Variants of a minibinder against glutamyl-tRNA amidotransferase

The starting design is a helical minibinder of 66 residues that lies against a mostly helical surface of glutamyl-tRNA amidotransferase from Actinomycetota. The target sequence may cover just one domain of the protein. All structures here are models, and every effect on binding is computed from them rather than measured.

Target sequence: MSQTDGTLKERLAADLRSSMLARDKVRLGAVRMLTASVKNREVELRHPLSDEEFVEVATREVKRRREAIEAYEKAGREDRAELEREEQRILEAYVPPGLTDDEVAALIEEAIAATGATGPGEVGKVMSSVMSKAKGRADGRQVQAAVRARLGG

Starting design: RDVDLISDRTAKRGLRKAVNRMKASGSDDLFDLYAIIQREFGGLTFTEAQRLAEKHLDHVADLMEQ

The predicted pose of the binder on its target:
């Protein structure tokens, strides 16, 4: 018996309804926001999203929550940061796990070898290669810091 | 803000109508519900319709369960 026969869009629609029925305002808000982003992307592409395209949208929304958390923490707004963390956790259910530090390091080594990069002036081309292969599963700021550390930047 | 000016009694009556119309259409997509609320309360933005439903979340959820 399989539990995987629904698309991510179908699960999202069901989760929106179930969040309302559960009276879960935080979950409702997060799932509602993702639904809007998915519908907007479908308008841009003029077709329903595949699961892969859905994951790209969800991944972008998770990143936006991470950025908001950092901004709220910096501003001393821990009450708002906590709400954003809960929304981030909810949205993370729709994306694959991020790459581990070891997986990121391996991609960086592959990219350095493939590009021939030797110094900090070549961070950009290493970044392009790494981020293309990471497919949204790694934080660009974190990867950039690691690439700079490897190339002497 | 138009949502804050709507009495609880008026809001709950209109939200009942909106949920009933969503059910009658066969839709279970809450964005359809918000669009119906927008029309039922005339002049609300889509965001204001969302906020009205969330302000009365228990009421809306009860109606959806009927």
């Amino acid at each position: 018996m399989s539990q995987t026969d629904g698309t991510l869009k179908e699960r999202l629609a069901a989760d929106l309804r179930s969040s309302m029925l559960a009276r879960d305002k935080v979950r409702l808000g997060a799932v509602r926001m993702l639904t809007a982003s998915v519908k907007n992307r479908e308008v841009e592409l003029r077709h329903p999203l595949s699961d892969e395209e859905f994951v790209e949208v969800a991944t972008r929304e998770v990143k936006r929550r991470r950025e908001a958390i950092e901004a709220y923490e910096k501003a001393g707004r821990e009450d708002r940061a906590e709400l954003e963390r809960e929304e981030q956790r909810i949205l993370e259910a729709y994306v694959p796990p991020g790459l581990t530090d070891d997986e990121v390091a391996a991609l960086i080594e592959e990219a350095i070898a493939a590009t021939g990069a030797t110094g900090p002036g070549e961070v950009g081309k290493v970044m392009s290669s790494v981020m293309s292969k990471a497919k949204g599963r790694a934080d660009g700021r974190q990867v950039q810091a690691a690439v700079r550390a490897r190339l002497g930047g | 803000r138009d949502v804050d000016l709507i009495s609880d009694r008026t809001a709950k009556r209109g939200l009942r109508k909106a949920v009933n119309r969503m059910k009658a259409s066969g839709s279970d997509d809450l964005f359809d519900l918000y669009a119906i609320i927008q029309r039922e309360f005339g002049g609300l933005t889509f965001t204001e319709a969302q906020r009205l439903a969330e302000k009365h979340l228990d009421h809306v959820a009860d109606l959806m369960e009927q």

The binder's fourth helix lays L57, V60, A61 and M64 around target M20, with L57 also reaching target R23, K25 and L28. Alongside them, binder D58, D62 and E65 form salt bridges with target R23. From the third helix, Q50 and E54 meet target R32. From the second, L30 and F31 cover target L16, and binder D28 in the adjoining loop rests on target R17. Each variant is compared with the reference, the best design up to that point, and all replacements are in the binder.

F31K with E65A is predicted to bind more weakly than the starting design, which stays the reference. Binder F31 lies against target L16 and T35, while binder E65 touches target L21 and pairs with R23. The variant cannot be placed reliably, so its contacts are unknown. A charge on a nonpolar patch and a lost salt bridge are both plausible costs, but their effects cannot be separated.

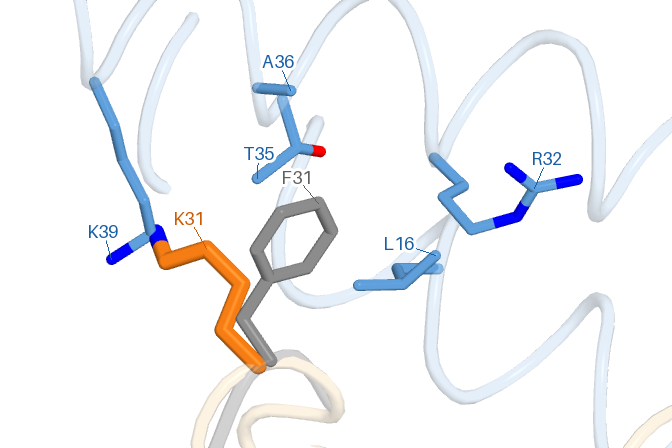
F31K overlaid on the earlier pose, with the old side chain gray, the new one orange, and target L16, R32, T35, A36 and K39 blue. These views use one predicted model apiece and draw its polar contacts as dashes; some don't hold up in repeat predictions, and the text doesn't count them.

L57M is predicted to strengthen binding and becomes the reference. Methionine sits among the same target residues as leucine: M20, R23, K25 and L28. Its longer, unbranched side chain may adapt better to this pocket, which is lined partly by the carbon chains of arginine and lysine. Elsewhere, binder Q50 gains a hydrogen bond to the backbone of target R32, and binder M64 loses contact with target M20.

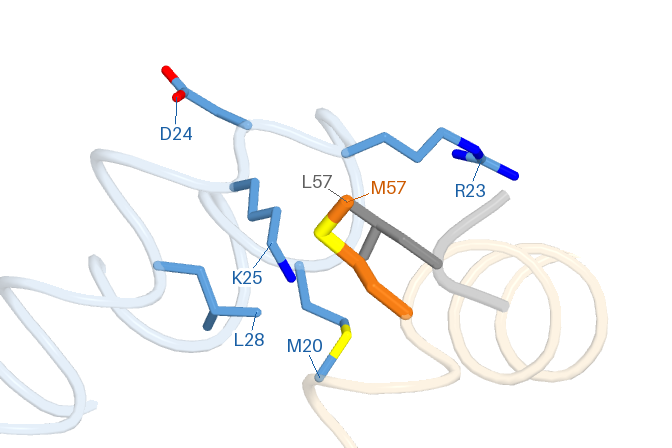
L57M among target M20, R23, K25 and L28.

With Q50A and L63V, computed binding goes up, and both are carried forward. Alanine at binder position 50 gives up the hydrogen bond but still rests against target R32. Position 63 has no lasting contact with the target as either leucine or valine, although its neighbor M64 returns to target M20. A small residue that favors helices may suit position 50, but either replacement could account for the gain.

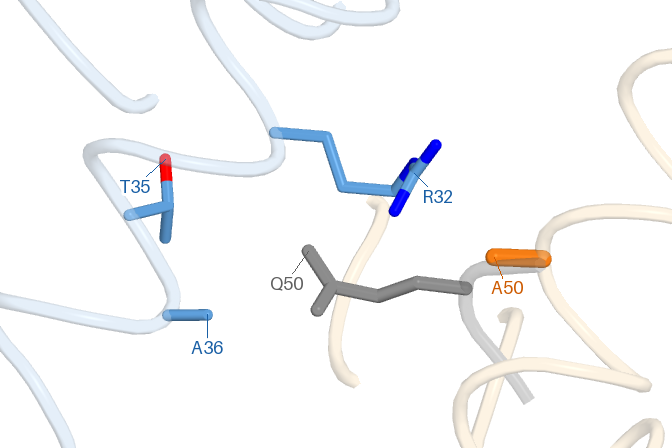
Q50A beside target R32, T35 and A36.

A53E with A61F is predicted to bind far more weakly, and neither is kept. In the reference, binder A53 just grazes target M20, and binder A61 fits against target M20 and R23. No dependable arrangement emerges for the variant. These alanines probably let the helices approach M20 closely, leaving little room for a carboxylate or an aromatic ring, though either change alone might be responsible.

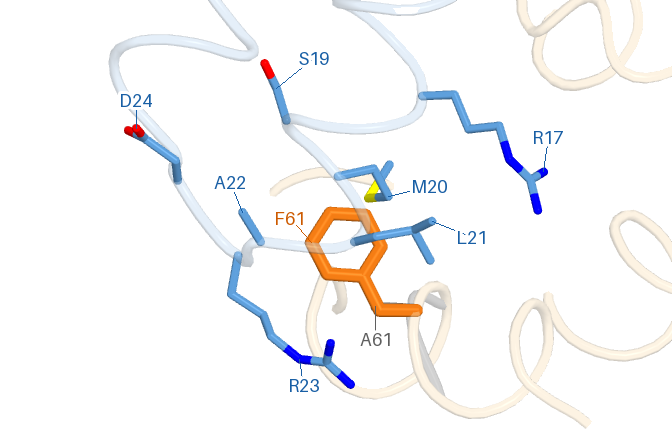
A61F overlaid on the earlier pose, near target M20, L21 and R23.

T47A leaves predicted binding essentially unchanged, so the reference keeps threonine. T47 makes no persistent contact, and the alanine only brushes target A36. Binder F31 picks up target L12 and A13 without evident benefit. The threonine hydroxyl appears to contribute little at this edge of the interface.

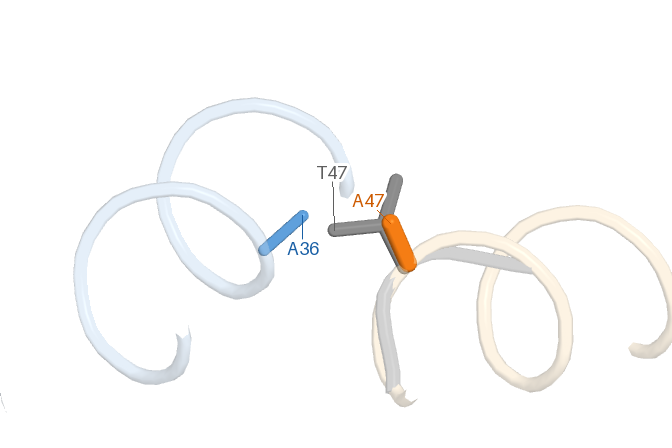
T47A near target A36, with the old binder overlaid on the new pose.

E54Y is predicted to bind more tightly and joins L57M, Q50A and L63V in the reference. The glutamate touches target L28 and R32 and forms a salt bridge with the latter. Tyrosine loses that pairing but spreads across target K25, L28, G29 and R32, and its backbone makes a hydrogen bond to K25. Because glycine has no side chain, G29 probably leaves a shallow hollow in the target helix that a flat ring can cover. Binder F31 also shifts, leaving target L16 and gaining L12, A13 and V38.

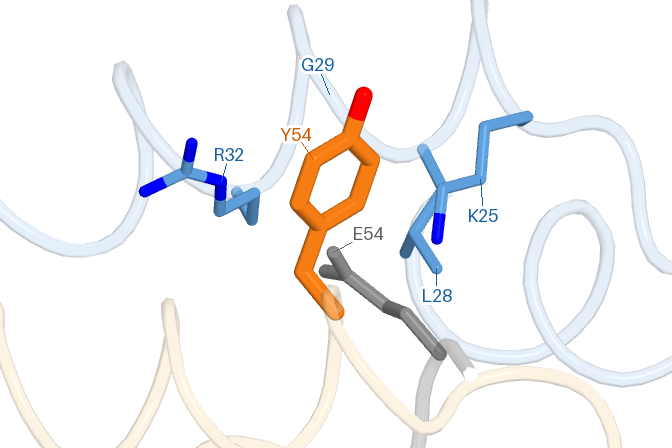
E54Y with target K25, L28, G29 and R32.

For A35E with R51E, computed binding stays about level, and the pair is not adopted. Binder position 35, previously without a stable contact, forms a salt bridge with target K39. At binder position 51, an arginine close to the like-charged target R32 gives way to a glutamate that pairs with it. Binder Y54 also gains a hydrogen bond to the backbone of target K25. These favorable-looking contacts do not explain the flat result, though surface salt bridges often add little because water already stabilizes the separate charges.

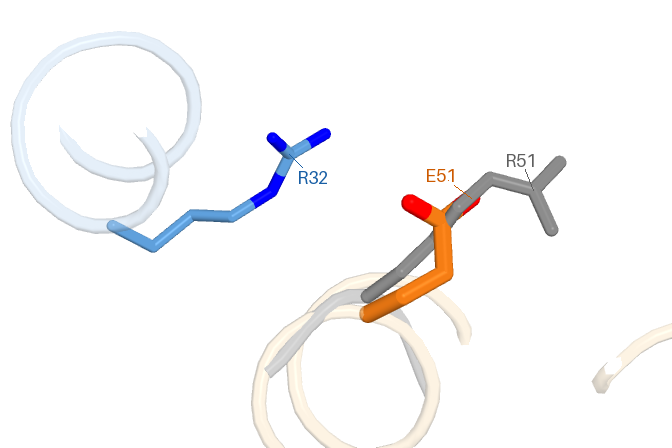
R51E next to target R32.

Y34F makes no appreciable difference to predicted binding, and the reference retains tyrosine. Either ring lies against target L16 and T35, which suggests that the ring supplies the contact and the hydroxyl is dispensable.

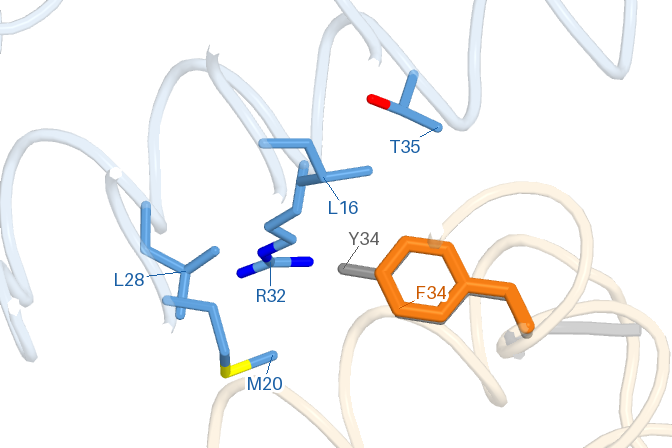
Y34F with target L16, M20, L28, R32 and T35.

A50W is predicted to weaken binding greatly and is set aside. Binder A50 sits directly against target R32, and with tryptophan there the model finds no convincing placement. Both glutamine and alanine are accommodated at this position, so the likely difficulty is the bulk and rigidity of the indole ring.

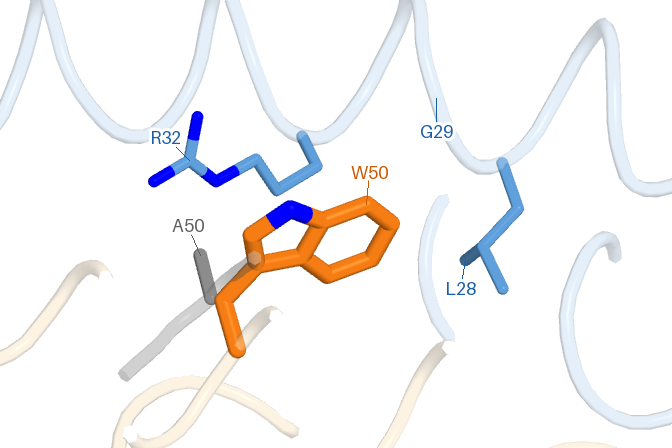
A50W near target L28, G29 and R32.

With Y54E and M57A together, computed binding goes down sharply, and the reference stands. Glutamate keeps target L28 and restores the salt bridge with R32, but loses the ring's contacts with K25 and G29. Alanine scarcely reaches target M20 and L28 in the pocket that methionine fills. Binder F31 loses target V38 and binder F46 loses target A36, while new contacts from binder D58 to target K25 and binder A61 to target L21 do not compensate. Y54E undoes an earlier gain, and the greater size of this loss suggests that emptying the pocket adds its own cost.

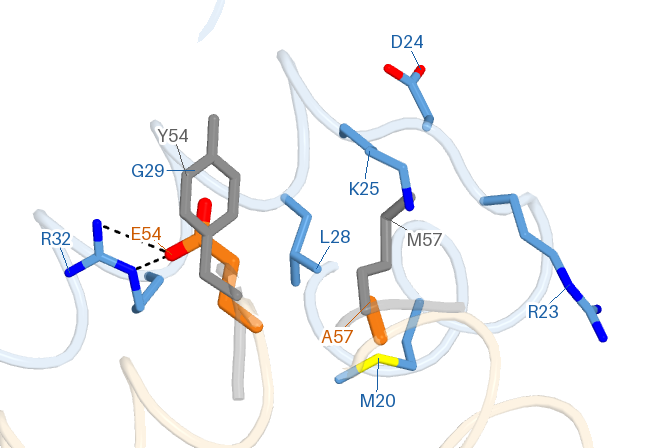
Y54E and M57A with target M20, R23, K25, L28, G29 and R32.

F46Y is about equal to the reference by the score and is not taken up. Binder F46 rests on target T35, A36 and K39, and tyrosine holds A36 and K39 while losing T35. The site seems to tolerate an added hydroxyl without gaining from it.

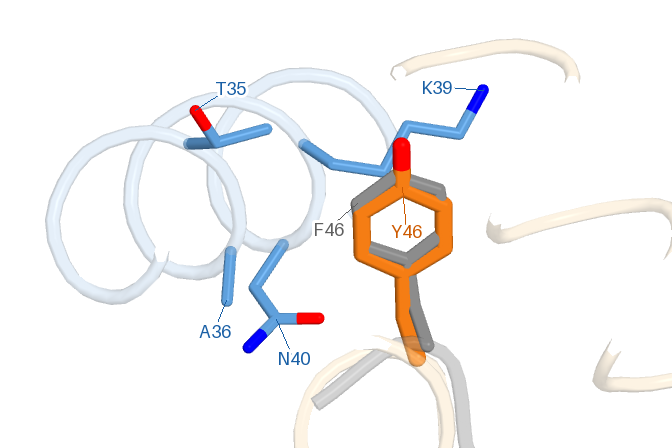
F46Y beside target T35, A36, K39 and N40.

Combining D28R with M57E greatly reduces predicted binding, so neither is retained. The variant has no trustworthy bound structure, and any explanation rests on the reference. There, binder D28 lies against target R17, where an arginine would face a like charge. Binder M57 lies between target M20 and L28, where a glutamate would probably be partly shielded from water, an unfavorable setting even with R23 and K25 nearby. Either or both could cause the loss.

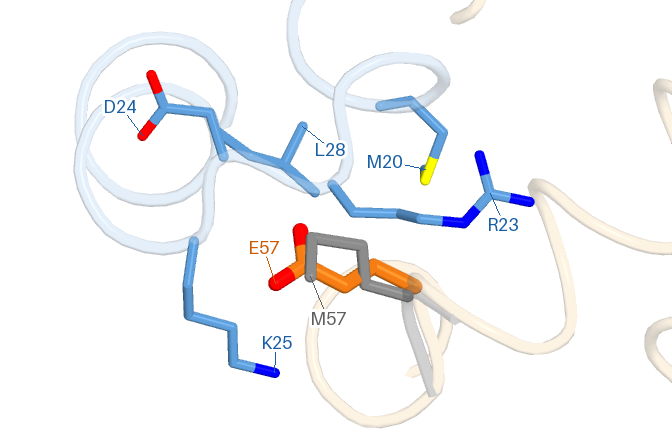
M57E overlaid on the earlier pose, among target M20, R23, K25 and L28.

Y54K with D58W is far inferior by the score and is dropped. Binder Y54 covers the target surface from K25 to R32, whereas binder D58 by now only skims target R23. The new contacts cannot be assigned with confidence. Lysine removes the ring and would put a positive charge between target K25 and R32, and tryptophan may crowd R23, but the share of each is unknown.

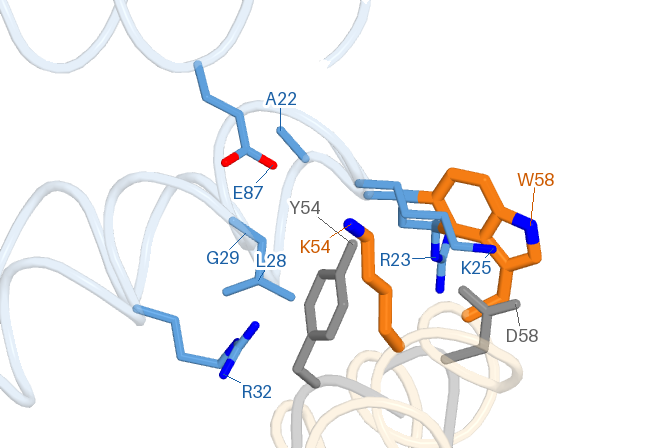
Y54K and D58W with target R23, K25, L28, G29 and R32.

With D28E, predicted binding is about the same, and aspartate stays in the reference. The longer side chain keeps its contact with target R17 and adds a salt bridge to it, while binder R51 no longer rests on target R32. Once again an added charge pair brings no clear benefit.

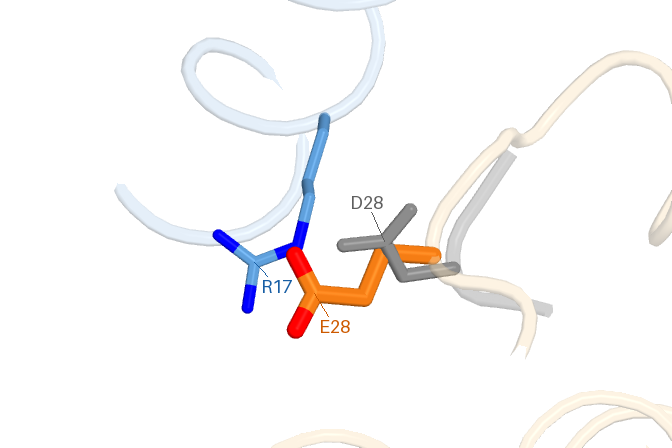
D28E next to target R17.

D29L with M57F is predicted to bind much more weakly and is not carried forward. Binder D29 is a loop residue in glancing contact with target A13, while binder M57 occupies the pocket beside target M20. The variant's placement is too uncertain to show new contacts. A rigid ring might fit the pocket poorly, or the loop might need its aspartate to hold its shape, so this pair does not establish that position 57 excludes aromatic residues.

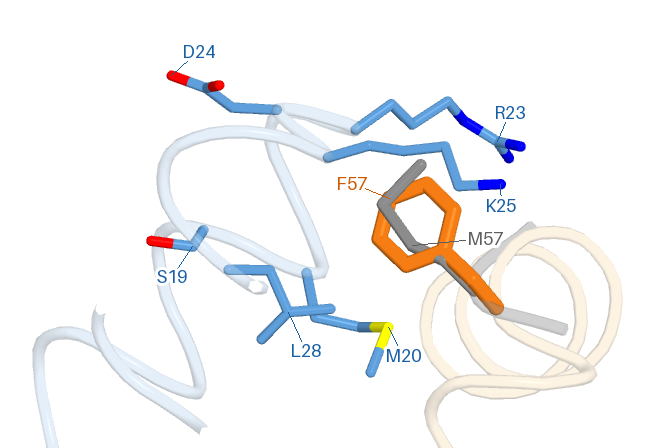
M57F among target M20, R23, K25 and L28.

F46E sends computed binding far down, and the reference keeps phenylalanine. Glutamate forms a salt bridge with target K39 but gives up the ring's packing against T35, A36 and K39. Binder F31 also moves, losing target K9, L12 and V38 and meeting L16 and K39. Since tyrosine is tolerated at position 46, the site appears to need a broad packing surface for which a charge pair cannot substitute.

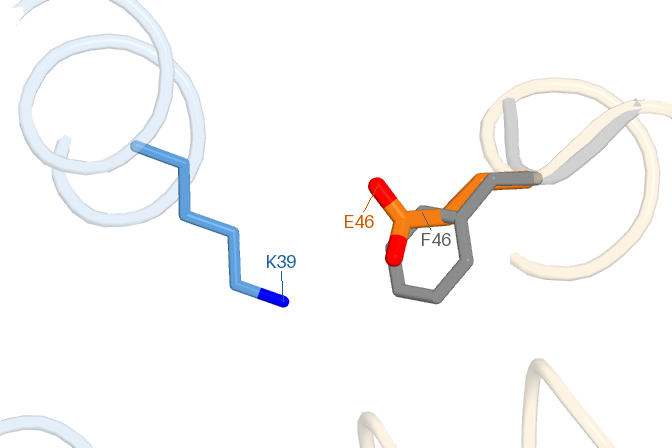
F46E near target K39, with the old binder overlaid on the new pose.

M57Y leaves predicted binding roughly unchanged, so methionine remains. Tyrosine keeps target R23, K25 and L28 but loses M20. Around it, binder D58 pairs with target R23, and the hydrogen bond between binder Y54 and target K25 uses the target's backbone instead of the binder's. Binder F31 and R51 lose their packing with target V38 and R32, respectively. The pocket can evidently take a ring in the model, so size alone is unlikely to explain the result for D29L with M57F.

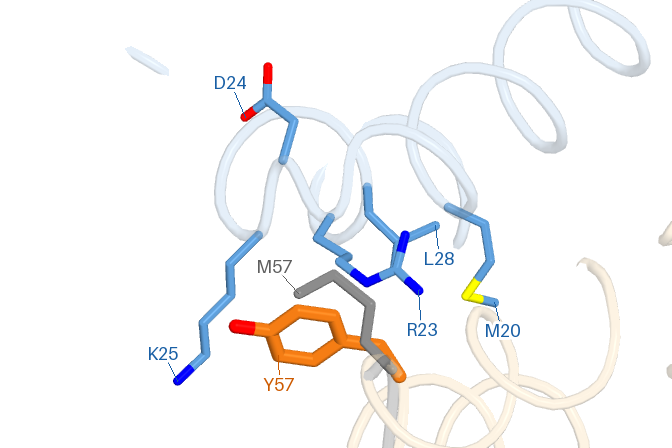
M57Y among target M20, R23, K25 and L28.

The best design overall carries Q50A, E54Y, L57M and L63V. It is predicted to bind far more tightly than the starting design, and its interface is modeled with confidence.

Final design: RDVDLISDRTAKRGLRKAVNRMKASGSDDLFDLYAIIQREFGGLTFTEAARLAYKHMDHVADVMEQ

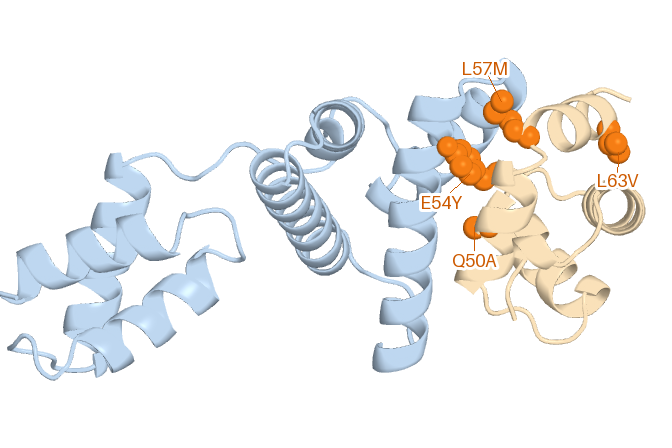
The whole final complex, with the target pale blue, the binder pale orange, and the side chains of Q50A, E54Y, L57M and L63V as orange spheres.

Against this target, the predictions favor close nonpolar packing. Binder position 57 does best with methionine or tyrosine in the pocket bounded by target M20, R23, K25 and L28, and position 54 with tyrosine over target G29. Position 46 favors an aromatic ring against target A36 and K39. Binder F31 and a ring at position 34 cover the patch around target L12, L16 and T35, while binder L30, V60 and A61 surround target M20. Alanine is the safest choice at binder positions 50, 53 and 61, though the evidence for the last two comes from a joint replacement.

At the rim, the best design keeps binder D62 and E65 paired with target R23, but extra salt bridges to target R17, R32 or K39 bring no clear predicted gain. The predictions argue against a bulky ring at binder position 50 and against trading the rings at 46 or 54 for a charge. Less directly, from paired replacements, they also disfavor a charge at 31 or 57 and a very small side chain at 57.